# Substitutions in a minibinder against a CheW-like protein

The binder covers a largely hydrophobic surface on a CheW-like domain-containing protein from Verrucomicrobiota. Strands present leucine and isoleucine side chains, flanked by a proline-rich loop and the target's C-terminal tail. All structures and binding effects described here are computed, and none is measured.

Target sequence: MENTTQLCTFELDGLLFGMDVLFIQEVIRCPNLAPVPLAPSTIEGLLNLRGQILTAIDLRVRLGLEERDAESSSPMLIIARAKTGESAFVVDSVGEVIEVSADTFEPAPSNVPEDIGEFLKGVHKLEHRLLHVLDADSTASFLSHDLQV

Starting binder, 64 residues: SVREILKAILRFAEHAVALMNGGGREEFERLSEKEKEGVRMAMEMFSVEQLEKFRDRLRRRLAQ

Structure prediction before any mutation:
């Protein structure tokens, strides 16, 4: 009883990812963002969400994937609840919410690139695809938690 | 590094706040055209109060 999790699925560079819906506040089309030209490309820009400034993280760049072709895509934002507040993740597209069993959960395989693996809770092997389960807190850690300076 | 990312974002917020409070014109004029456009967009998208709170949060994070 109960060893299932609902994941919001999304795609980055043809790869399938999932995030626990309990961490997800909302999903919106990526709005116009205020650019921050001196910040690394990991930072897509800033947005106003109901009076709060959020930093939008380009997940392709964060995970070491190829950058998105701006001309060919209409990206989405996933607004997630991190430990220290809301974070925004730019993704290529959002899929369905799926229910997965803890019985099919596996640690990230050793052949997953280190840049992706650092942020994975693990994986589920689906019929024809690998579902990469992201940890929202670790993915957003540089923006959503107290810095240790 | 994380610290350098936060410094870049802080600089951006500081320019916007300074302009909205009636100062910072000389510093703004020395920015590149891409930087100026970003700062102008921030001034259109956010209130000075929002930017001040955001700037202060960044400052606290960098001071620790």
């Amino acid at each position: 009883m109960e060893n299932t999790t609902q994941l919001c699925t999304f795609e980055l560079d043809g790869l399938l990812f999932g995030m626990d819906v309990l961490f997800i506040q909302e999903v919106i089309r990526c709005p116009n963002l205020a650019p921050v030209p001196l910040a690394p490309s990991t930072i897509e820009g800033l947005l106003n969400l109901r009076g709060q400034i959020l930093t939008a993280i380009d997940l392709r760049v964060r995970l070491g994937l190829e950058e998105r072709d701006a001309e060919s895509s209409s990206p989405m934002l996933i607004i997630a609840r991190a430990k220290t507040g809301e974070s925004a993740f730019v993704v290529d597209s959002v899929g369905e919410v799926i229910e997965v069993s803890a019985d099919t959960f596996e640690p990230a395989p050793s052949n997953v690139p280190e840049d992706i693996g650092e942020f994975l809770k693990g994986v589920h092997k689906l019929e024809h695809r690998l579902l990469h389960v992201l940890d929202a807190d670790s993915t957003a850690s540089f923006l959503s938690h107290d810095l240790q300076v | 590094s994380v610290r350098e990312i936060l410094k870049a974002i802080l600089r951006f917020a500081e320019h916007a706040v300074a302009l909205m409070n009636g100062g910072g014109r000389e510093e703004f004029e020395r920015l590149s055209e891409k930087e100026k456009e970003g700062v102008r967009m921030a001034m259109e998208m956010f209130s000075v109060e929002q930017l001040e709170k955001f700037r202060d949060r960044l400052r606290r994070r960098l001071a620790q």

Each variant is built on the running best, initially the starting binder, and its substitutions are carried forward only where stated.

## A8E/F46V

Binder A8, in helix 1, lies against target L38 and A39, while binder loop residue F46 contacts target L46, L47, N48 and I53. The binder with A8E/F46V is a weaker predicted hit than the running best. No reliable pose emerges. Charge beside a nonpolar loop and the loss of the ring could both contribute.

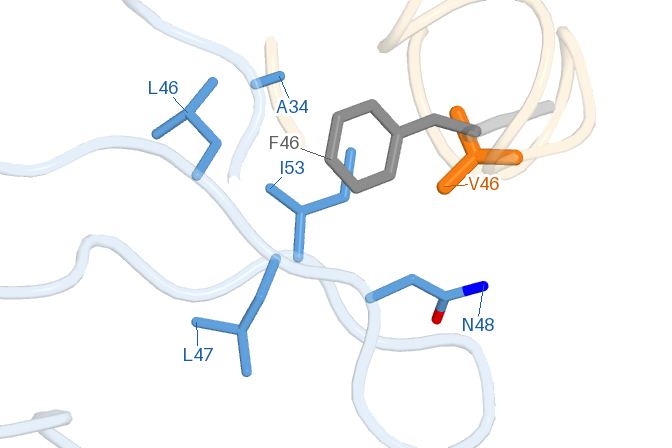
F46V near target L46, L47, N48 and I53, with the old side chain gray, the new one orange and target residues blue. Only one of the repeated predictions is pictured each time, with dashes for its possible hydrogen bonds; the description keeps to bonds found in a majority of the models.

## F46M/R57M

Methionine replaces both binder F46, which covers the target strands, and helix 4 residue R57, which grazes target I53. The variant is predicted to keep about the same affinity and is not retained. Binder M46 still reaches target L46, L47 and I53, though not N48, suggesting that a long nonpolar chain can stand in for the ring.

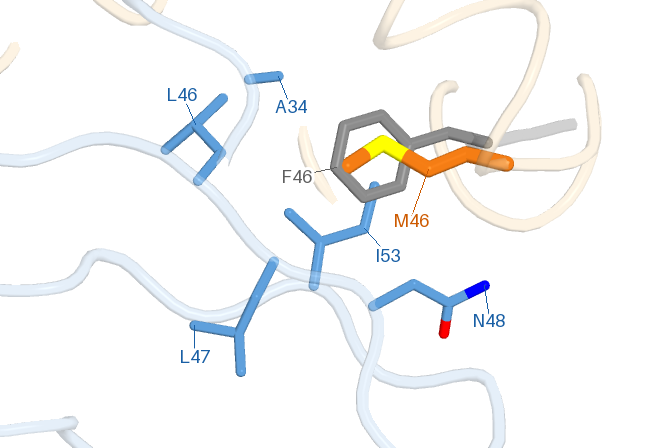
F46M beside target L46, L47, N48 and I53.

## I9F/R11S

In binder helix 1, I9 only brushes target V36 and I43, and R11 has marginal contact with target L38. The I9F/R11S change is predicted to help binding greatly, and both substitutions are carried forward.

Binder F9 packs against target V36, I43, L46, T55 and L147, while S11 remains peripheral. Binder F54 also gains contact with target L147 and V149. The larger ring probably fills space between the target's loop, strands and tail, although its effect is not separated from that of R11S.

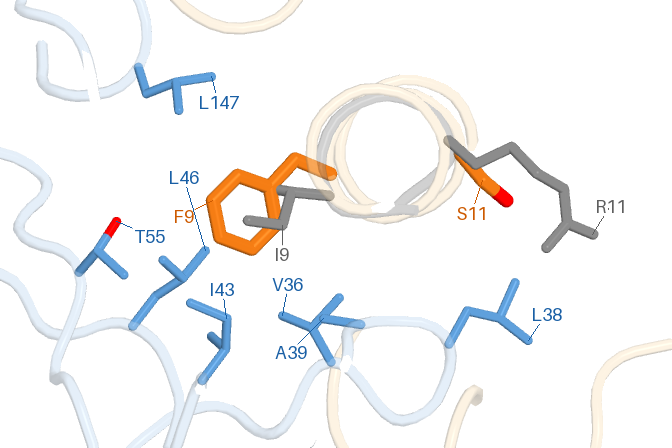
I9F and R11S with target V36, L38, I43, L46, T55 and L147.

## F12Y/E35D

Binder F12 rests on target V36 and L46, and E35, in helix 3, on target P37 and L38. With F12Y/E35D in place, the modelled binder falls far short of the running best. It cannot be placed with confidence, so the cause is uncertain. Tyrosine may bury an unpaired hydroxyl, and aspartate may be too short to reach the loop.

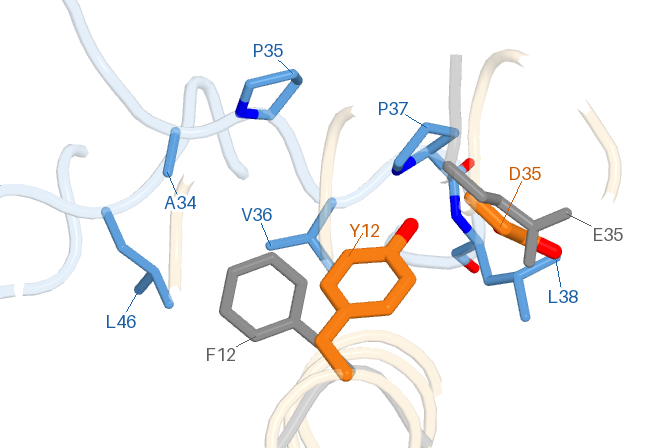
F12Y and E35D laid onto the earlier design's pose, near target V36, P37, L38 and L46.

## A8M

Binder A8 places a methyl group against target L38 and A39. For binding to this target, A8M is computed to be strongly unfavorable. Methionine touches the same residues, but nearby contacts rearrange, and binder F9 loses target L46. The extra bulk plausibly prevents helix 1 from seating closely.

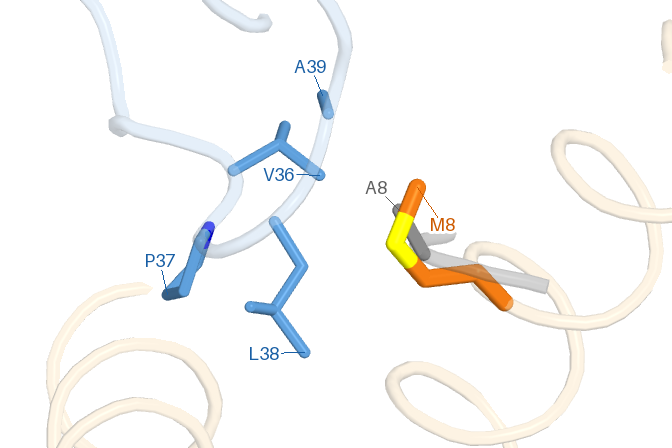
A8M beside target V36, P37, L38 and A39.

## V2I/F12W

Binder V2 contacts target F142, and binder F12 contacts target V36 and L46. The binder with V2I/F12W is predicted to be a weaker hit than the running best. Both new residues keep those partners, and W12 adds target A34. However, binder F9, E35 and F46 lose target T55, L38 and L46, respectively, so the indole may be crowding its neighbors.

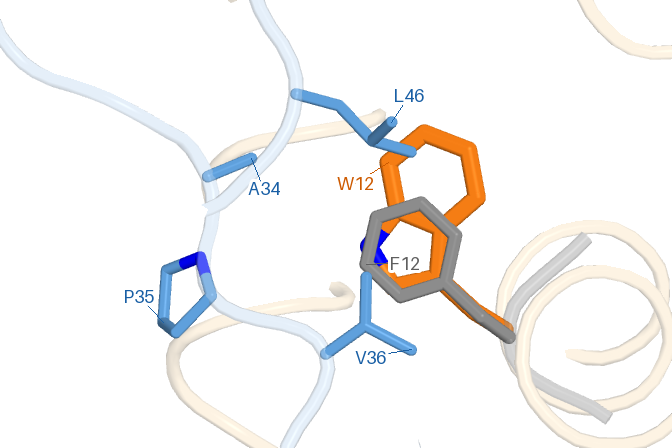
F12W against target A34, P35, V36 and L46.

## M45F/F46L

Binder M45 touches target A34 and L47 and forms a backbone hydrogen bond to target N48, while binder F46 spans the adjoining strand surface. The M45F/F46L variant suffers a large loss of predicted affinity. Binder F45 contacts target N32 instead, without the hydrogen bond, and the new leucine keeps only target N48 and I53. Poorer coverage of the strands is a likely cause.

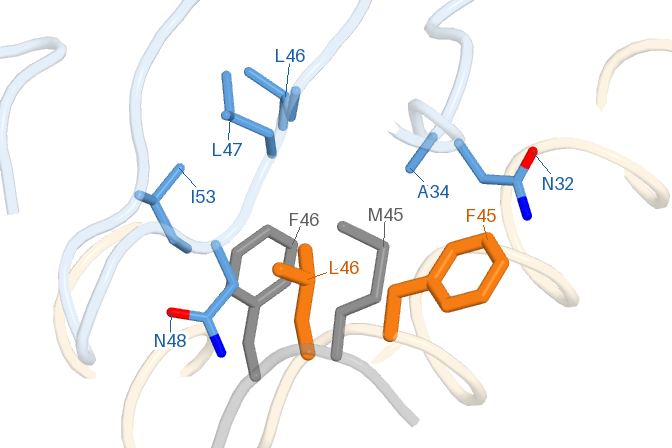
M45F and F46L with target N32, A34, L46, L47, N48 and I53.

## F9R/R57M

Binder F9 sits among target V36, I43, L46, T55 and L147, and binder R57 now lies against target D146 and V149. The F9R/R57M change is expected to hurt binding severely. No dependable pose is obtained. Placing arginine's charge in a hydrophobic hollow is probably costly, though R57M may contribute.

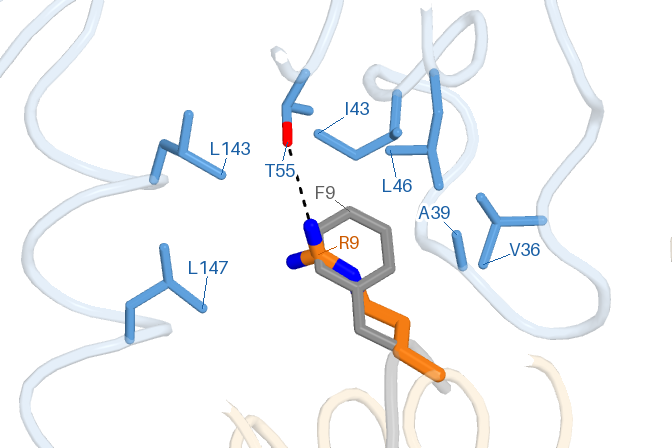
F9R among target V36, I43, L46, T55 and L147.

## F12A/Q50S

Binder F12 covers target V36 and L46, and Q50, in helix 4, hydrogen bonds to the backbone of target G51. With F12A/Q50S in place, the binder is predicted to underperform the running best by a wide margin. Alanine has no persistent target contact, and serine only skims target G51, I53 and V149. Both seem too short to maintain the earlier interactions.

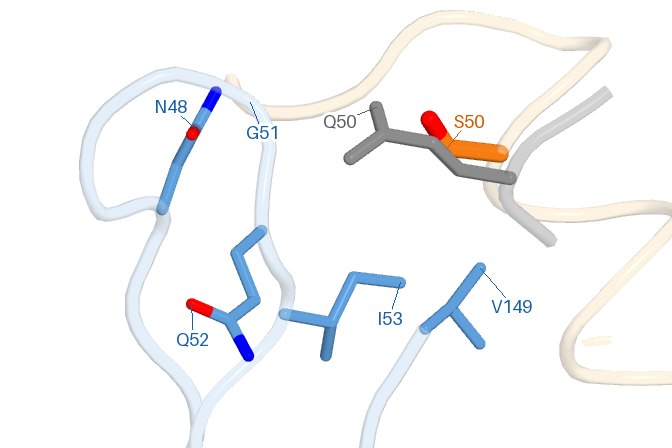
Q50S near target N48, G51, I53 and V149.

## K34E/G38A

In binder helix 3, K34 leans on target P37, and G38 lightly touches target A34 and P35. The prediction for K34E/G38A is unfavorable. Binder A38 gains packing against target P35 and P37, but E34 hardly reaches P37, and binder E35 loses target L38. The added methyl may displace the helix, or glutamate may cover proline less well than lysine's longer chain.

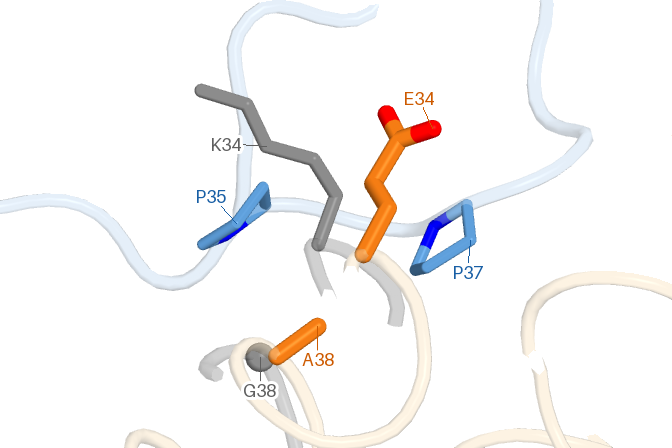
K34E and G38A beside target P35 and P37.

## F54I

Binder F54, in helix 4, bridges target L46 and I53 on the strands and L147 and V149 on the tail. The binder with F54I is a far weaker predicted hit than the running best. Isoleucine retains only target I53 and V149, which suggests that hydrophobicity is insufficient here without the ring's reach.

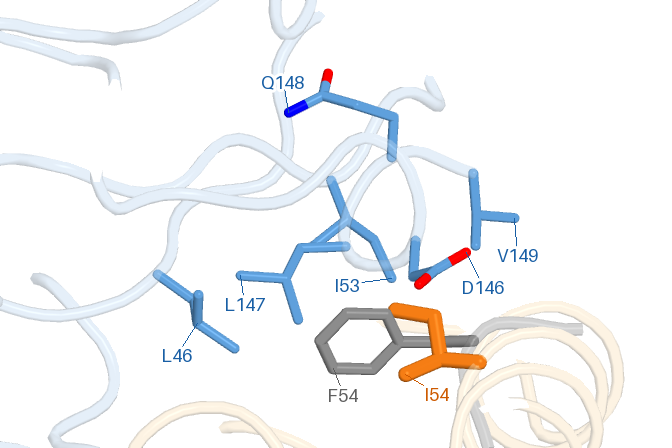
F54I with target L46, I53, L147 and V149.

## L51Q

Binder L51, also in helix 4, makes only glancing contact with target I53. The L51Q variant is predicted to lose much of its affinity. Glutamine has no lasting target contact, and binder F54 loses target L46. These changes hardly explain the size of the effect, though leucine may support the binder's own core.

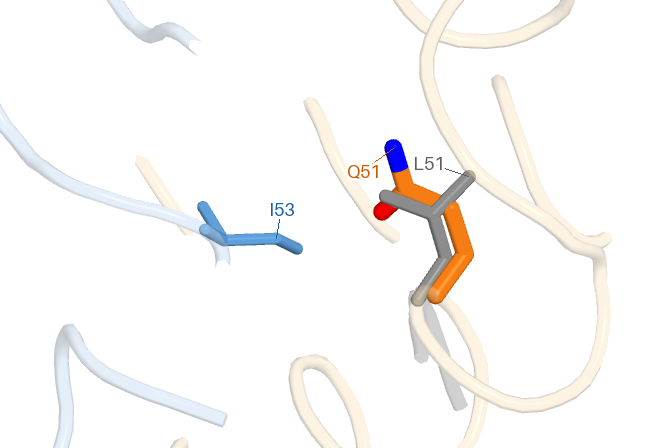
L51Q near target I53.

## A8G/F9Q

Binder A8 meets target L38 and A39, while binder F9 fills the hollow around target V36, I43 and L46. The A8G/F9Q change sharply reduces computed binding. The pose is too uncertain to assign contacts. Both substitutions remove nonpolar surface, and glycine may also destabilize helix 1.

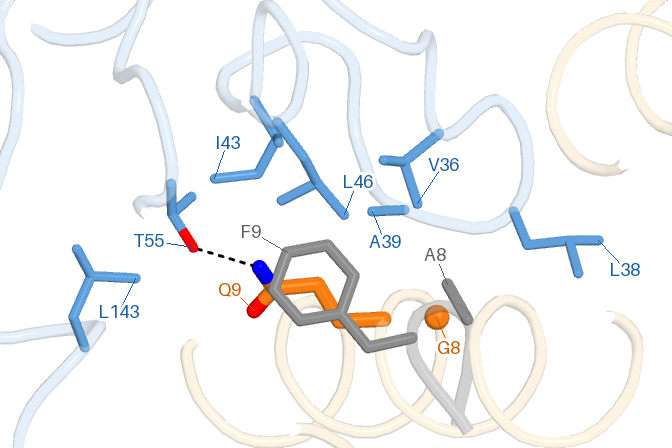
A8G and F9Q with target V36, L38, A39, I43 and L46.

## A42Y

Binder A42, in helix 3, just reaches target A34. With A42Y in place, the binder is expected to trail far behind the running best. No convincing complex is modelled. A likely explanation is that the gap beside this alanine cannot accommodate a tyrosine ring.

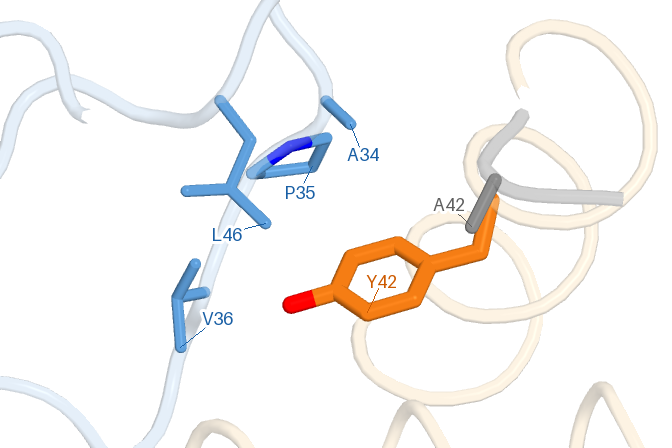
A42Y near target A34, P35, V36 and L46.

## M45I

Binder M45, at the end of helix 3, contacts target A34 and L47, and its backbone bonds to target N48. M45I is predicted to be favorable and is carried forward.

Isoleucine keeps the hydrogen bond but loses methionine's packing. Among other shifts, binder Q50 gains a hydrogen bond to target N48, and binder F12 reaches target A34. A compact side chain may let its neighbors settle, but the mixed gains and losses give no clear explanation.

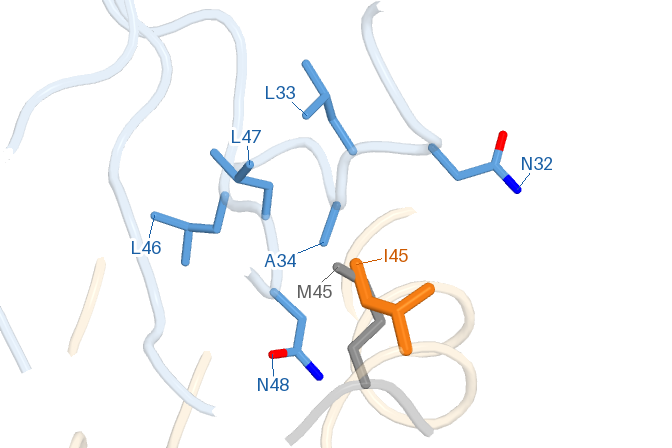
M45I beside target L33, A34, L47 and N48.

## L6W/F12L

In binder helix 1, L6 touches target L147, and F12 rests on target A34, V36 and L46. The binder with L6W/F12L is a stronger predicted hit than the running best, and both substitutions are carried forward.

Binder W6 covers target H145 as well as L147, while L12 makes only light contacts and I45 gains target L33. Broader packing on the tail may outweigh the reduced contact at position 12, but neither substitution is tested alone.

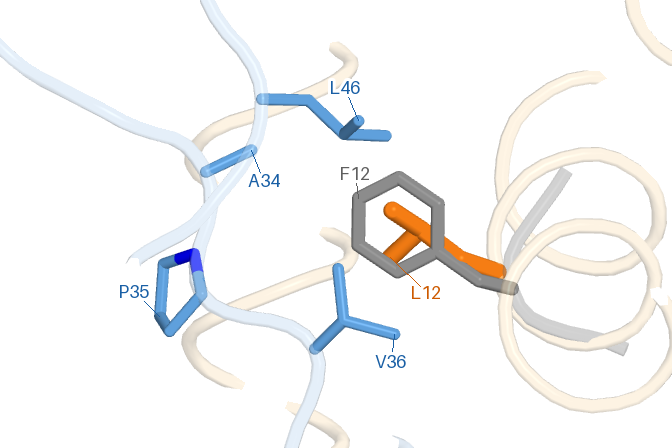
F12L near target A34, P35, V36 and L46.

## R61I

Binder R61, late in helix 4, forms a salt bridge with target D146. The R61I variant roughly keeps its predicted affinity and is not retained. Isoleucine merely grazes target D146 and L147. The lost salt bridge seems to contribute little, as is common for ion pairs exposed to water.

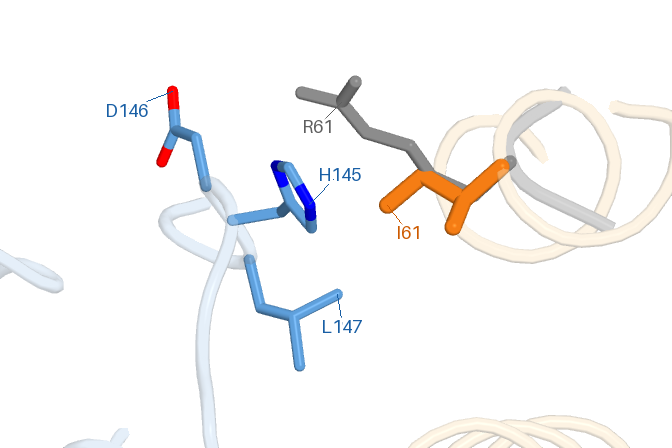
R61I beside target H145, D146 and L147.

## A42I/L58E

Binder A42 brushes target A34, and L58, in helix 4, packs against target L147. The A42I/L58E change is predicted to hurt binding greatly. Binder I42 still only brushes A34, E58 has no stable target contact, and F9 loses target I43. Glutamate removes hydrophobic support for the tail and isoleucine may crowd the interface, so either could be responsible.

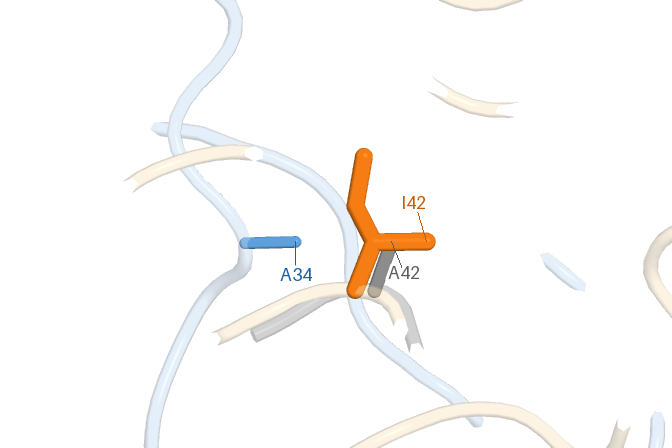
A42I beside target A34.

## W6T/F46K

Binder W6 covers target H145 and L147, and binder F46 contacts target L46, L47, N48 and I53. With W6T/F46K in place, the binder is computed to bind far less well than the running best. The pose shifts, and T6 keeps only target L147. Binder K46 touches target I53 and hydrogen bonds to the backbone of target V149, which probably fails to compensate for the lost aromatic packing.

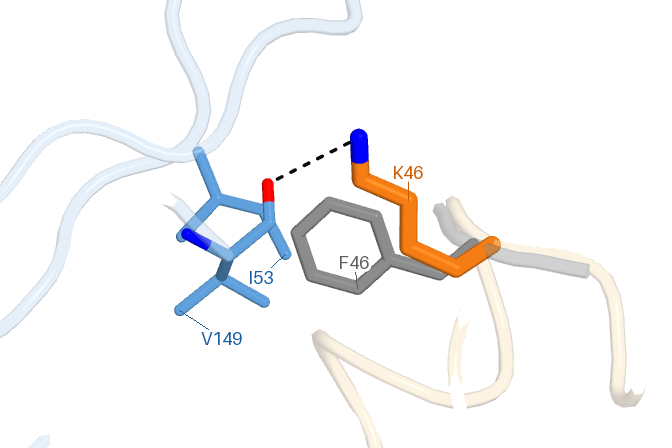
F46K near target I53 and V149, with the old binder laid onto the new pose.

## The L6W/I9F/R11S/F12L/M45I binder

The best design overall combines these five substitutions. It is predicted to bind far better than the starting binder, and its interface is modelled with confidence.

Final sequence: SVREIWKAFLSLAEHAVALMNGGGREEFERLSEKEKEGVRMAMEIFSVEQLEKFRDRLRRRLAQ

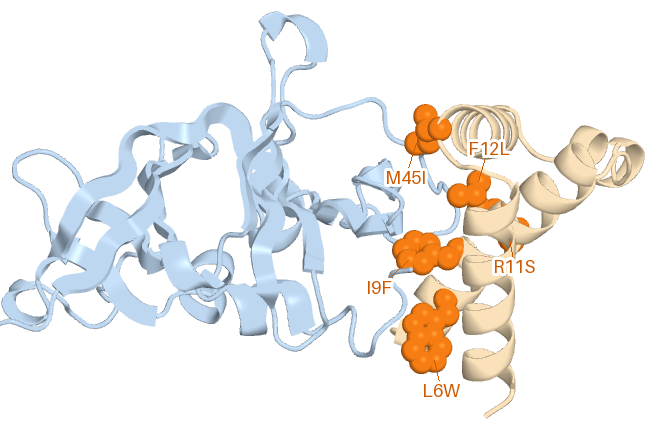
The whole final complex, with the target pale blue, the binder pale orange and side chains that differ from the start as orange spheres.

## What the predictions favor

The predictions favor hydrophobic coverage linking the target's loop, strands and tail. Binder F9 lies against target V36, I43 and L46, binder F46 covers the strands, and binder F54 joins strands to tail. Methionine appears tolerable at position 46. Binder W6 and L58 add nonpolar contact with target L147.

Other binder positions call for restrained size: alanine at 8 and 42, isoleucine at 45, and leucine or phenylalanine at 12. Leucine is preferred to glutamine at 51 despite little direct contact. Polar contacts come from the binder's position 45 backbone to target N48 and from Q50 to target N48 and G51, whereas the R61 salt bridge appears dispensable.

The clearest changes to avoid are added bulk at binder positions 8 and 42, loss of the ring at 54, and polarity at 51. Charged or polar residues at 9, 46 and 58 also look unfavorable, although that evidence comes from paired substitutions.